# Fitting an antibody to a helical patch on formate dehydrogenase

How should an antibody cover greasy side chains when charged ones sit right beside them? This largely helical site on formate dehydrogenase from an Actinomycetes bacterium posed that problem, mixing methionine, isoleucine and aromatic rings with acidic and basic groups that are costly to pull out of water.

The target sequence: MDISILTRMAGDIEKNIPVHEETYLRISEHLVKFWTPKMRSDFYQHVTSNRNDFSETLNKVVDELHAKANA

The starting antibody Fv: VH: QVQLVQSGAEVKKPGASVKVSCKAFGYTSDNYSIHWVRQAPGQGLEWVGWIMLPIDATNYAQKFQGRVTMTRDTSISTAYMELSRLRSDDTAVYYCARHPDYKPYLDIWGQGTMVTVSS VL: DIQMTQSPSSVSASVGDRVTIACRASESSYDDLNWYQQRPGKAPQLLIYAASKLHSGVPSRFSGSGSGTDFTLTINSLQPEDFATYYCQQIGEQYFTFGGGTKLEIK

Predicted starting complex, target first:
Amino acid sequence: MDISILTRMAGDIEKNIPVHEETYLRISEHLVKFWTPKMRSDFYQHVTSNRNDFSETLNKVVDELHAKANA
Amino acid sequence: QVQLVQSGAEVKKPGASVKVSCKAFGYTSDNYSIHWVRQAPGQGLEWVGWIMLPIDATNYAQKFQGRVTMTRDTSISTAYMELSRLRSDDTAVYYCARHPDYKPYLDIWGQGTMVTVSS
Amino acid sequence: DIQMTQSPSSVSASVGDRVTIACRASESSYDDLNWYQQRPGKAPQLLIYAASKLHSGVPSRFSGSGSGTDFTLTINSLQPEDFATYYCQQIGEQYFTFGGGTKLEIK
Repeated sequence: MDISILTRMAGDIEKNIPVHEETYLRISEHLVKFWTPKMRSDFYQHVTSNRNDFSETLNKVVDELHAKANA
Repeated sequence: QVQLVQSGAEVKKPGASVKVSCKAFGYTSDNYSIHWVRQAPGQGLEWVGWIMLPIDATNYAQKFQGRVTMTRDTSISTAYMELSRLRSDDTAVYYCARHPDYKPYLDIWGQGTMVTVSS
Repeated sequence: DIQMTQSPSSVSASVGDRVTIACRASESSYDDLNWYQQRPGKAPQLLIYAASKLHSGVPSRFSGSGSGTDFTLTINSLQPEDFATYYCQQIGEQYFTFGGGTKLEIK
């Protein structure tokens, strides 16, 4: 999976969803609905290996995705 | 102005394949999926599947698994749906529709492509 | 997969009437229930998304409600242009499901 494309797609989603305390929940729910399991897994791996390169929101998103996958 | 323009009507024999195109005009982002939805004469809407434009990802309705292939050519902003081993009950209008990645709905629909499968 | 049951399959009504169309999902999902209008010979058009939110340009006589498994579309004070077929659509994880449709005919 091309991670540079996934990163751009996630950034575009973040830009288009209104900012508030629970924005990461809305983004994580969107990714569960519309991204494949492989897309989510590849993005999780990339963000958790490069946390300083990503917003606090996107870091919370991937942690929420991981928590949902293990629940 | 965003538009989806589909290829023209097709007449096919049973056992053949059909490939319908859906070209997007006037959009500012490639971050969307194209969904394919068909409608047999006098019947309701039936979801066939989706393909993403920015990345090579697809998902097909179980009914069509193994018979449908969706592809894209990002250089000309075009999505394709190919349905193989056609039968008479595949006769339908086939629509493409745009799903922006950040919205929970299909916002723009193509004009439809009539595919007729006759023995 | 979620099954969508739409009722009634057809309804006859007059201009000015109030009509309610129901959509029931076989199981609960994300409440991303959409409603589409399809006029004869035309592609569907979005009316309502997220159960109750009107799409841009849709007249306020259209409204949606519901959550969980039970959703409704209400059309207040029917106009001649409202005689069409209406479809609900549920969103699951990476798949979409349409209801069977409700044909609204002039009485």

Nothing here was measured: the structures were predicted, and each outcome came from comparing computed interfaces. Each candidate was made from the incumbent, the best design so far, and judged against it. Antibody residues are marked VH or VL, and unmarked ones belong to the target. Numbering is sequential along each chain.

## VH D101H and VL E93Y

Pairing VH D101H with VL E93Y reduced predicted binding. In CDR-H3, histidine kept the aspartate's backbone hydrogen bond to His30 and contact with Ile13. It reached Met9 but gave up side-chain hydrogen bonds to His30 and Trp35. In CDR-L3, the glutamate had rested on Val32, whereas tyrosine lay against Phe34, Thr36 and Pro37 and made a backbone bond with Lys33. Neighboring VL Gln94 lost its bond to Val32. Neither mutation could be blamed alone.

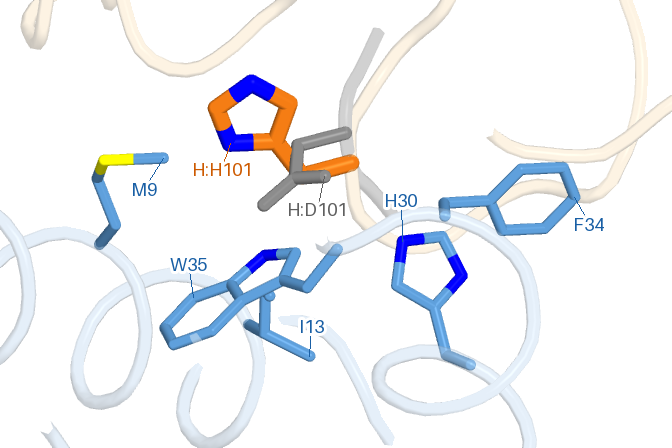
VH D101H, with the old side chain in gray, the new in orange, and target residues including Met9, His30 and Trp35 in blue. Throughout, dashed lines are the polar contacts of just the one model drawn; the text goes by what most predictions agree on, which may be fewer bonds.

## VH A57L and VH Y102F

The calculation strongly disfavored VH A57L with VH Y102F. The alanine, in CDR-H2, had only grazed Thr36 and Met39, while the CDR-H3 tyrosine had leaned on Asn16. This candidate could not be placed reliably, leaving it unclear whether the added bulk or the missing hydroxyl mattered.

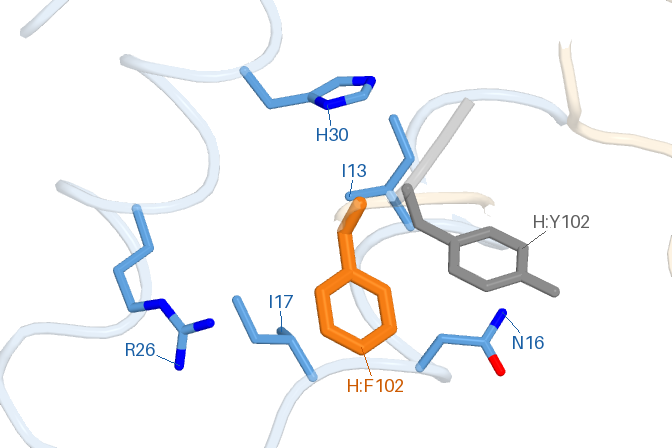
VH Y102F with target Ile13, Asn16 and His30.

## VH A57G and VL E93Y

Predicted binding fell sharply with VH A57G and VL E93Y. Glycine removed the methyl group near Thr36 and Met39, and tyrosine replaced the glutamate beside Val32. The modelled complex was too uncertain to explain the drop.

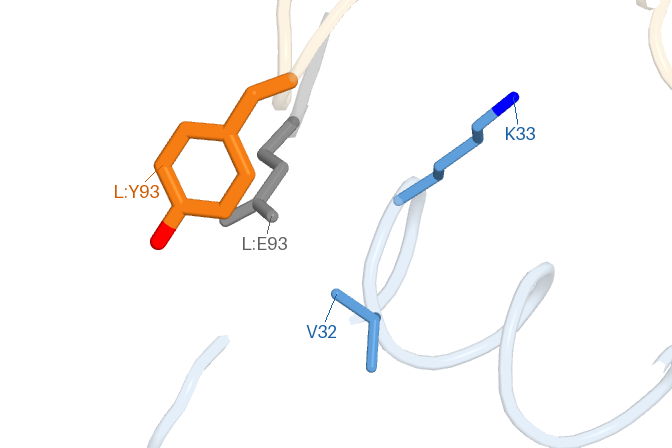
VL E93Y with target Val32 and Lys33.

## VH Y102R

On its own, VH Y102R was expected to hurt. A flexible cation may be a poor substitute for the flat ring against Asn16, though no dependable structure emerged to check that idea.

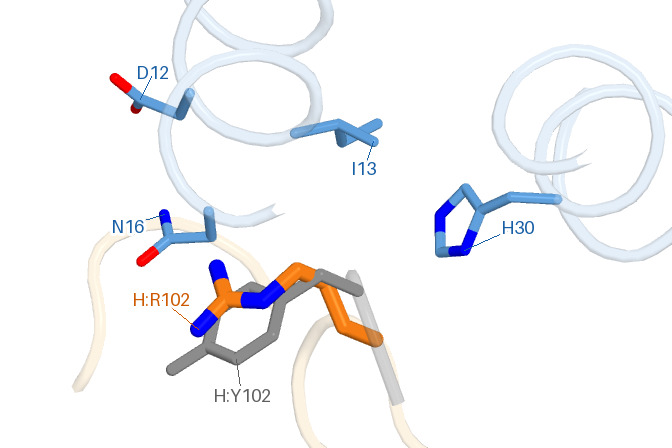
VH Y102R with target Asp12, Ile13, Asn16 and His30.

## VH D101H and VL I91V

Combining VH D101H with VL I91V improved predicted binding, and both entered the incumbent. Histidine traded the aspartate's side-chain hydrogen bonds and Ile13 contact for packing against Met9, keeping the backbone bond to His30. In CDR-L3, the smaller valine touched Lys33 as well as Phe34, and VH Pro104 also met Phe34. Trimming the isoleucine may have let the loops settle around that ring, but neither mutation was tried alone.

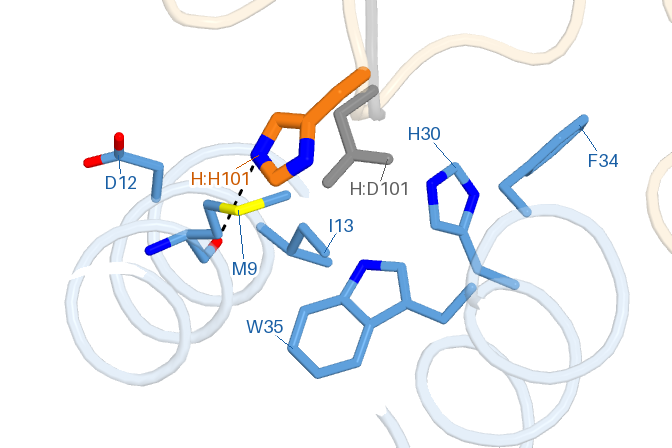
VH D101H with target Met9, Ile13, His30 and Trp35.

## VH Y102R and VL E93Y

Together, VH Y102R and VL E93Y were heavily disfavored by the calculation. They replaced a ring lying against Ile13 and Asn16 and a glutamate touching Val32. With no trustworthy arrangement of the complex, the new contacts remained unknown.

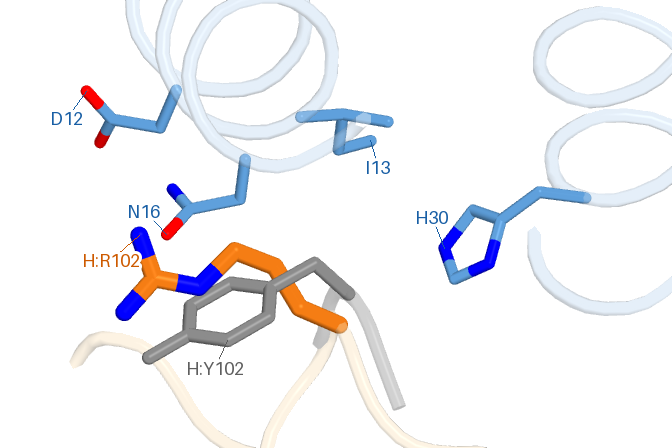
VH Y102R amid target Asp12, Ile13, Asn16 and His30.

## VH H101F and VL Y30L

Predicted binding was reduced by VH H101F with VL Y30L. Phenylalanine preserved the histidine's Met9 contact and backbone bond to His30, and added Ile13. In CDR-L1, leucine still reached Glu29 but missed Lys33, which the tyrosine had covered. Elsewhere, some packing against Phe34, Trp35 and Thr36 disappeared. These losses may have outweighed the extra hydrophobic contact.

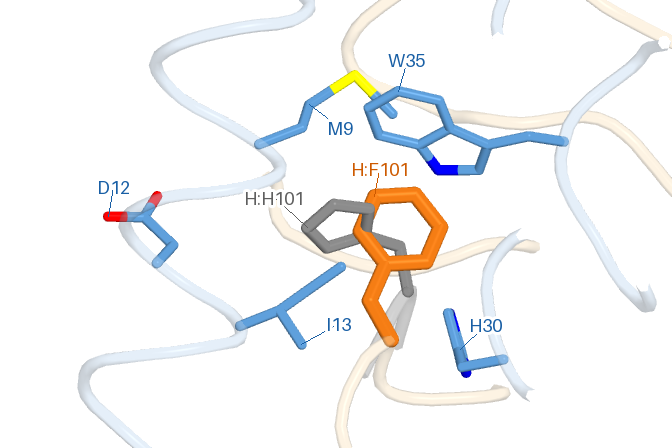
VH H101F with target Met9, Ile13 and His30.

## VH P104S

The calculation favored VH P104S, which was carried forward. Proline and serine both touched Phe34 from CDR-H3, so that contact did not explain the gain. Releasing proline's backbone constraint may have let the loop sit more comfortably.

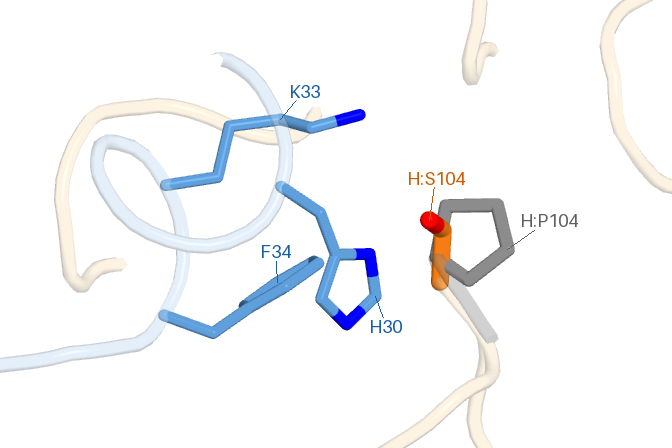
VH P104S with target His30, Lys33 and Phe34.

## VH P54V and VH H99F

VH P54V with VH H99F greatly reduced predicted binding. In CDR-H2, valine met Ile5 where proline had met Met9. In CDR-H3, phenylalanine lay against Phe34 as histidine had. VH His101 switched a hydrogen bond from the Met9 backbone to Asp12, while VL Val91 lost Lys33 and VL Gln94 lost Phe34. The looser VL fit was a plausible cost, though either mutation could have caused it.

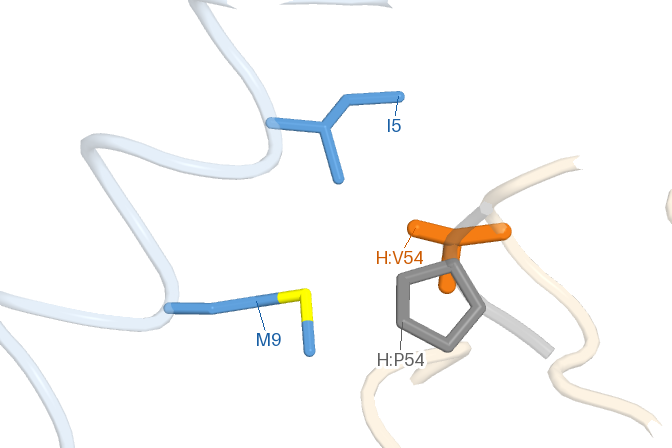
VH P54V with target Ile5 and Met9.

## VH H101N and VH S104P

The candidate carrying VH H101N and VH S104P was disfavored by the calculation. Asparagine retained the backbone bond to His30 but shed the histidine's packing against Met9, Asp12 and Ile13 and its bond to the Met9 backbone. Proline still touched Phe34, yet restoring it undid a favored change, so both mutations may have contributed.

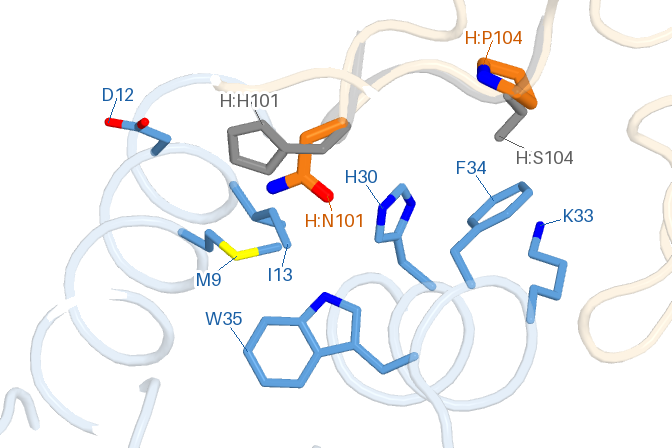
VH H101N and VH S104P with target Met9, Asp12, Ile13, His30 and Phe34.

## VL D31Y

The single mutation VL D31Y was expected to hurt badly. Neither aspartate nor tyrosine made lasting contact with the target from this CDR-L1 position, but adjacent VL Tyr30 came away from Glu29 and Lys33. The damage was probably indirect, through a change in how the loop presented that ring.

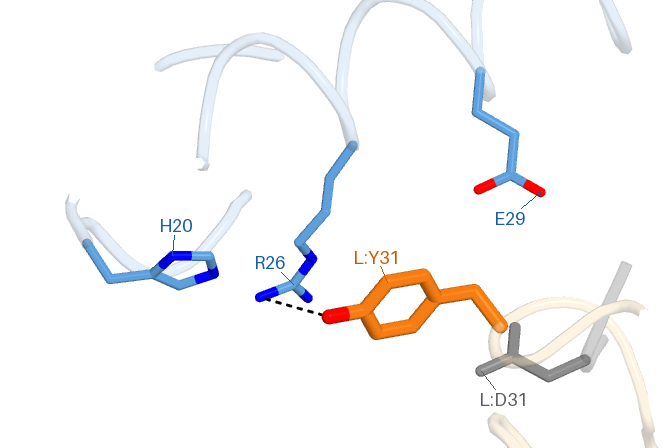
VL D31Y with target His20, Arg26 and Glu29.

## VL G92I and VL Q94L

A large drop in predicted binding followed VL G92I and VL Q94L in CDR-L3. Glycine had brushed Lys33, while isoleucine found no steady partner. Leucine kept the backbone bond with Lys33 and packed against Phe34, Trp35 and Thr36, but could not reproduce glutamine's hydrogen bonds to the Val32 and Trp35 backbone. Some VH contacts with Met9 and Ile13 vanished too. Losing the amide, losing glycine's flexibility, or both could have been responsible.

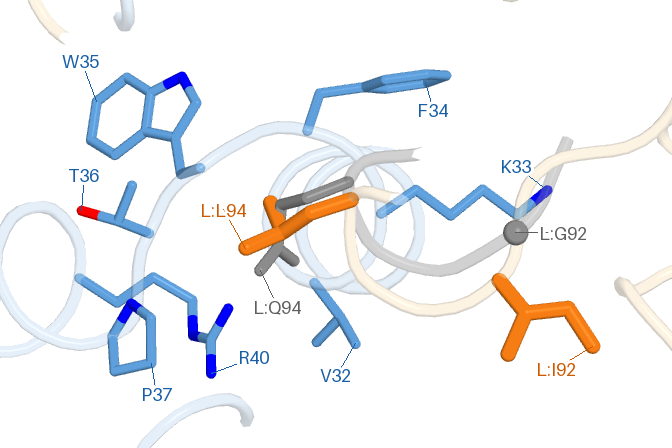
VL Q94L and VL G92I with target Val32, Lys33, Phe34 and Trp35.

## VH I55V

Shortening a CDR-H2 side chain with VH I55V reduced predicted binding. Valine kept Met1 and Ile5 but exchanged Leu6 for Met9, and VH His101 lost its bond to the Met9 backbone. Isoleucine's extra carbon seemed to fill this greasy corner better.

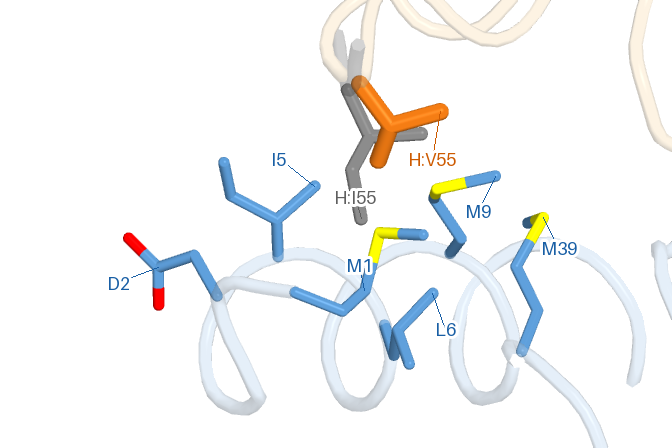
VH I55V with target Met1, Ile5, Leu6 and Met9.

## VL Y30G

The calculation disfavored VL Y30G. Glycine offered nothing to replace the ring against Glu29 and Lys33, and VH Asn31 lost its hydrogen bond to Asp12. A new backbone bond from VL Ser29 to Lys33 apparently did not compensate. Charged residues have hydrocarbon stems, which tyrosine may have been well shaped to cover.

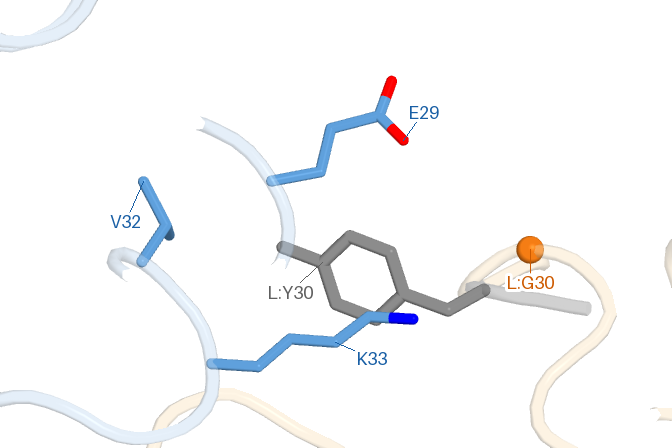
VL Y30G with target Glu29, Val32 and Lys33.

## VH N31L and VH H99R

VH N31L with VH H99R was expected to help, and this candidate became the incumbent. In CDR-H1, leucine exchanged asparagine's hydrogen bond to Asp12 for packing against Arg8 and Met9. Arginine lay against Phe34, like the histidine before it. VH Pro54 left Met9, and VH His101 moved its hydrogen bond from the Met9 backbone to Asp12. The pair may have added hydrophobic cover while leaving Asp12 a partner, but the credit could not be divided.

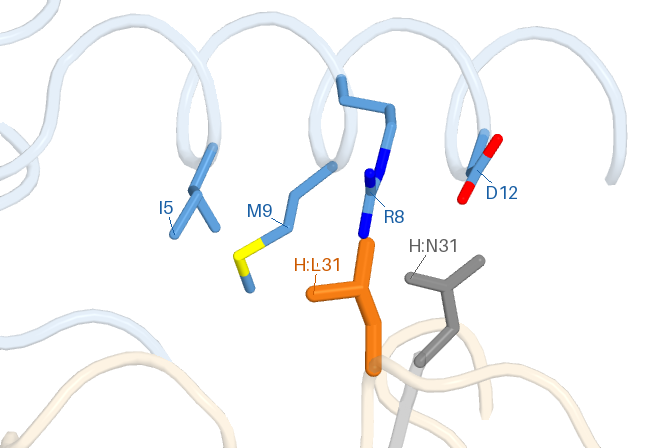
VH N31L with target Ile5, Arg8, Met9 and Asp12.

## The resulting design

That candidate was the best overall, carrying VH N31L, H99R, D101H and P104S, plus VL I91V. Its predicted binding was much improved over the start, and its interface was modelled with confidence.

The final sequence: VH: QVQLVQSGAEVKKPGASVKVSCKAFGYTSDLYSIHWVRQAPGQGLEWVGWIMLPIDATNYAQKFQGRVTMTRDTSISTAYMELSRLRSDDTAVYYCARRPHYKSYLDIWGQGTMVTVSS VL: DIQMTQSPSSVSASVGDRVTIACRASESSYDDLNWYQQRPGKAPQLLIYAASKLHSGVPSRFSGSGSGTDFTLTINSLQPEDFATYYCQQVGEQYFTFGGGTKLEIK

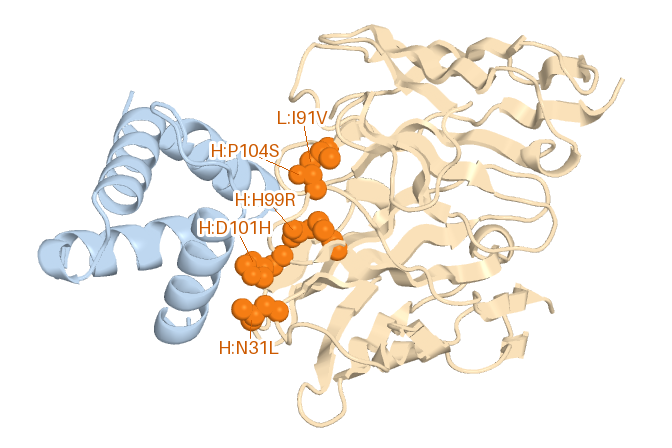
The whole final complex, with the target in pale blue, the antibody in pale orange and the mutated side chains as orange spheres.

## What this target wants

The predictions favored covering two hydrophobic areas. Around Ile5 and Met9, they used nonpolar VH Leu31, Met52 and Ile55, with isoleucine preferred to valine. Around Phe34, they accepted a mixed lining of VH Arg99 and Ser104 and VL Val91 and Phe96, with serine preferred to proline at VH 104.

The favored design also supplied polar partners. VH Asp30 formed a salt bridge with Arg8 and VL Asp32 with Lys33, though neither was varied. VH His101 combined packing with hydrogen bonding, and the amide of VL Gln94 bonded to the target backbone. Tyrosines at VH 102 and VL 30 covered the flanks.

The predictions argued against replacing either tyrosine or putting a bulky ring at VL 31, even though that position made no steady contact. Changes at VH 54 and 57 and VL 92, 93 and 94 appeared only in disfavored pairs, so they called for caution, with their individual effects unresolved.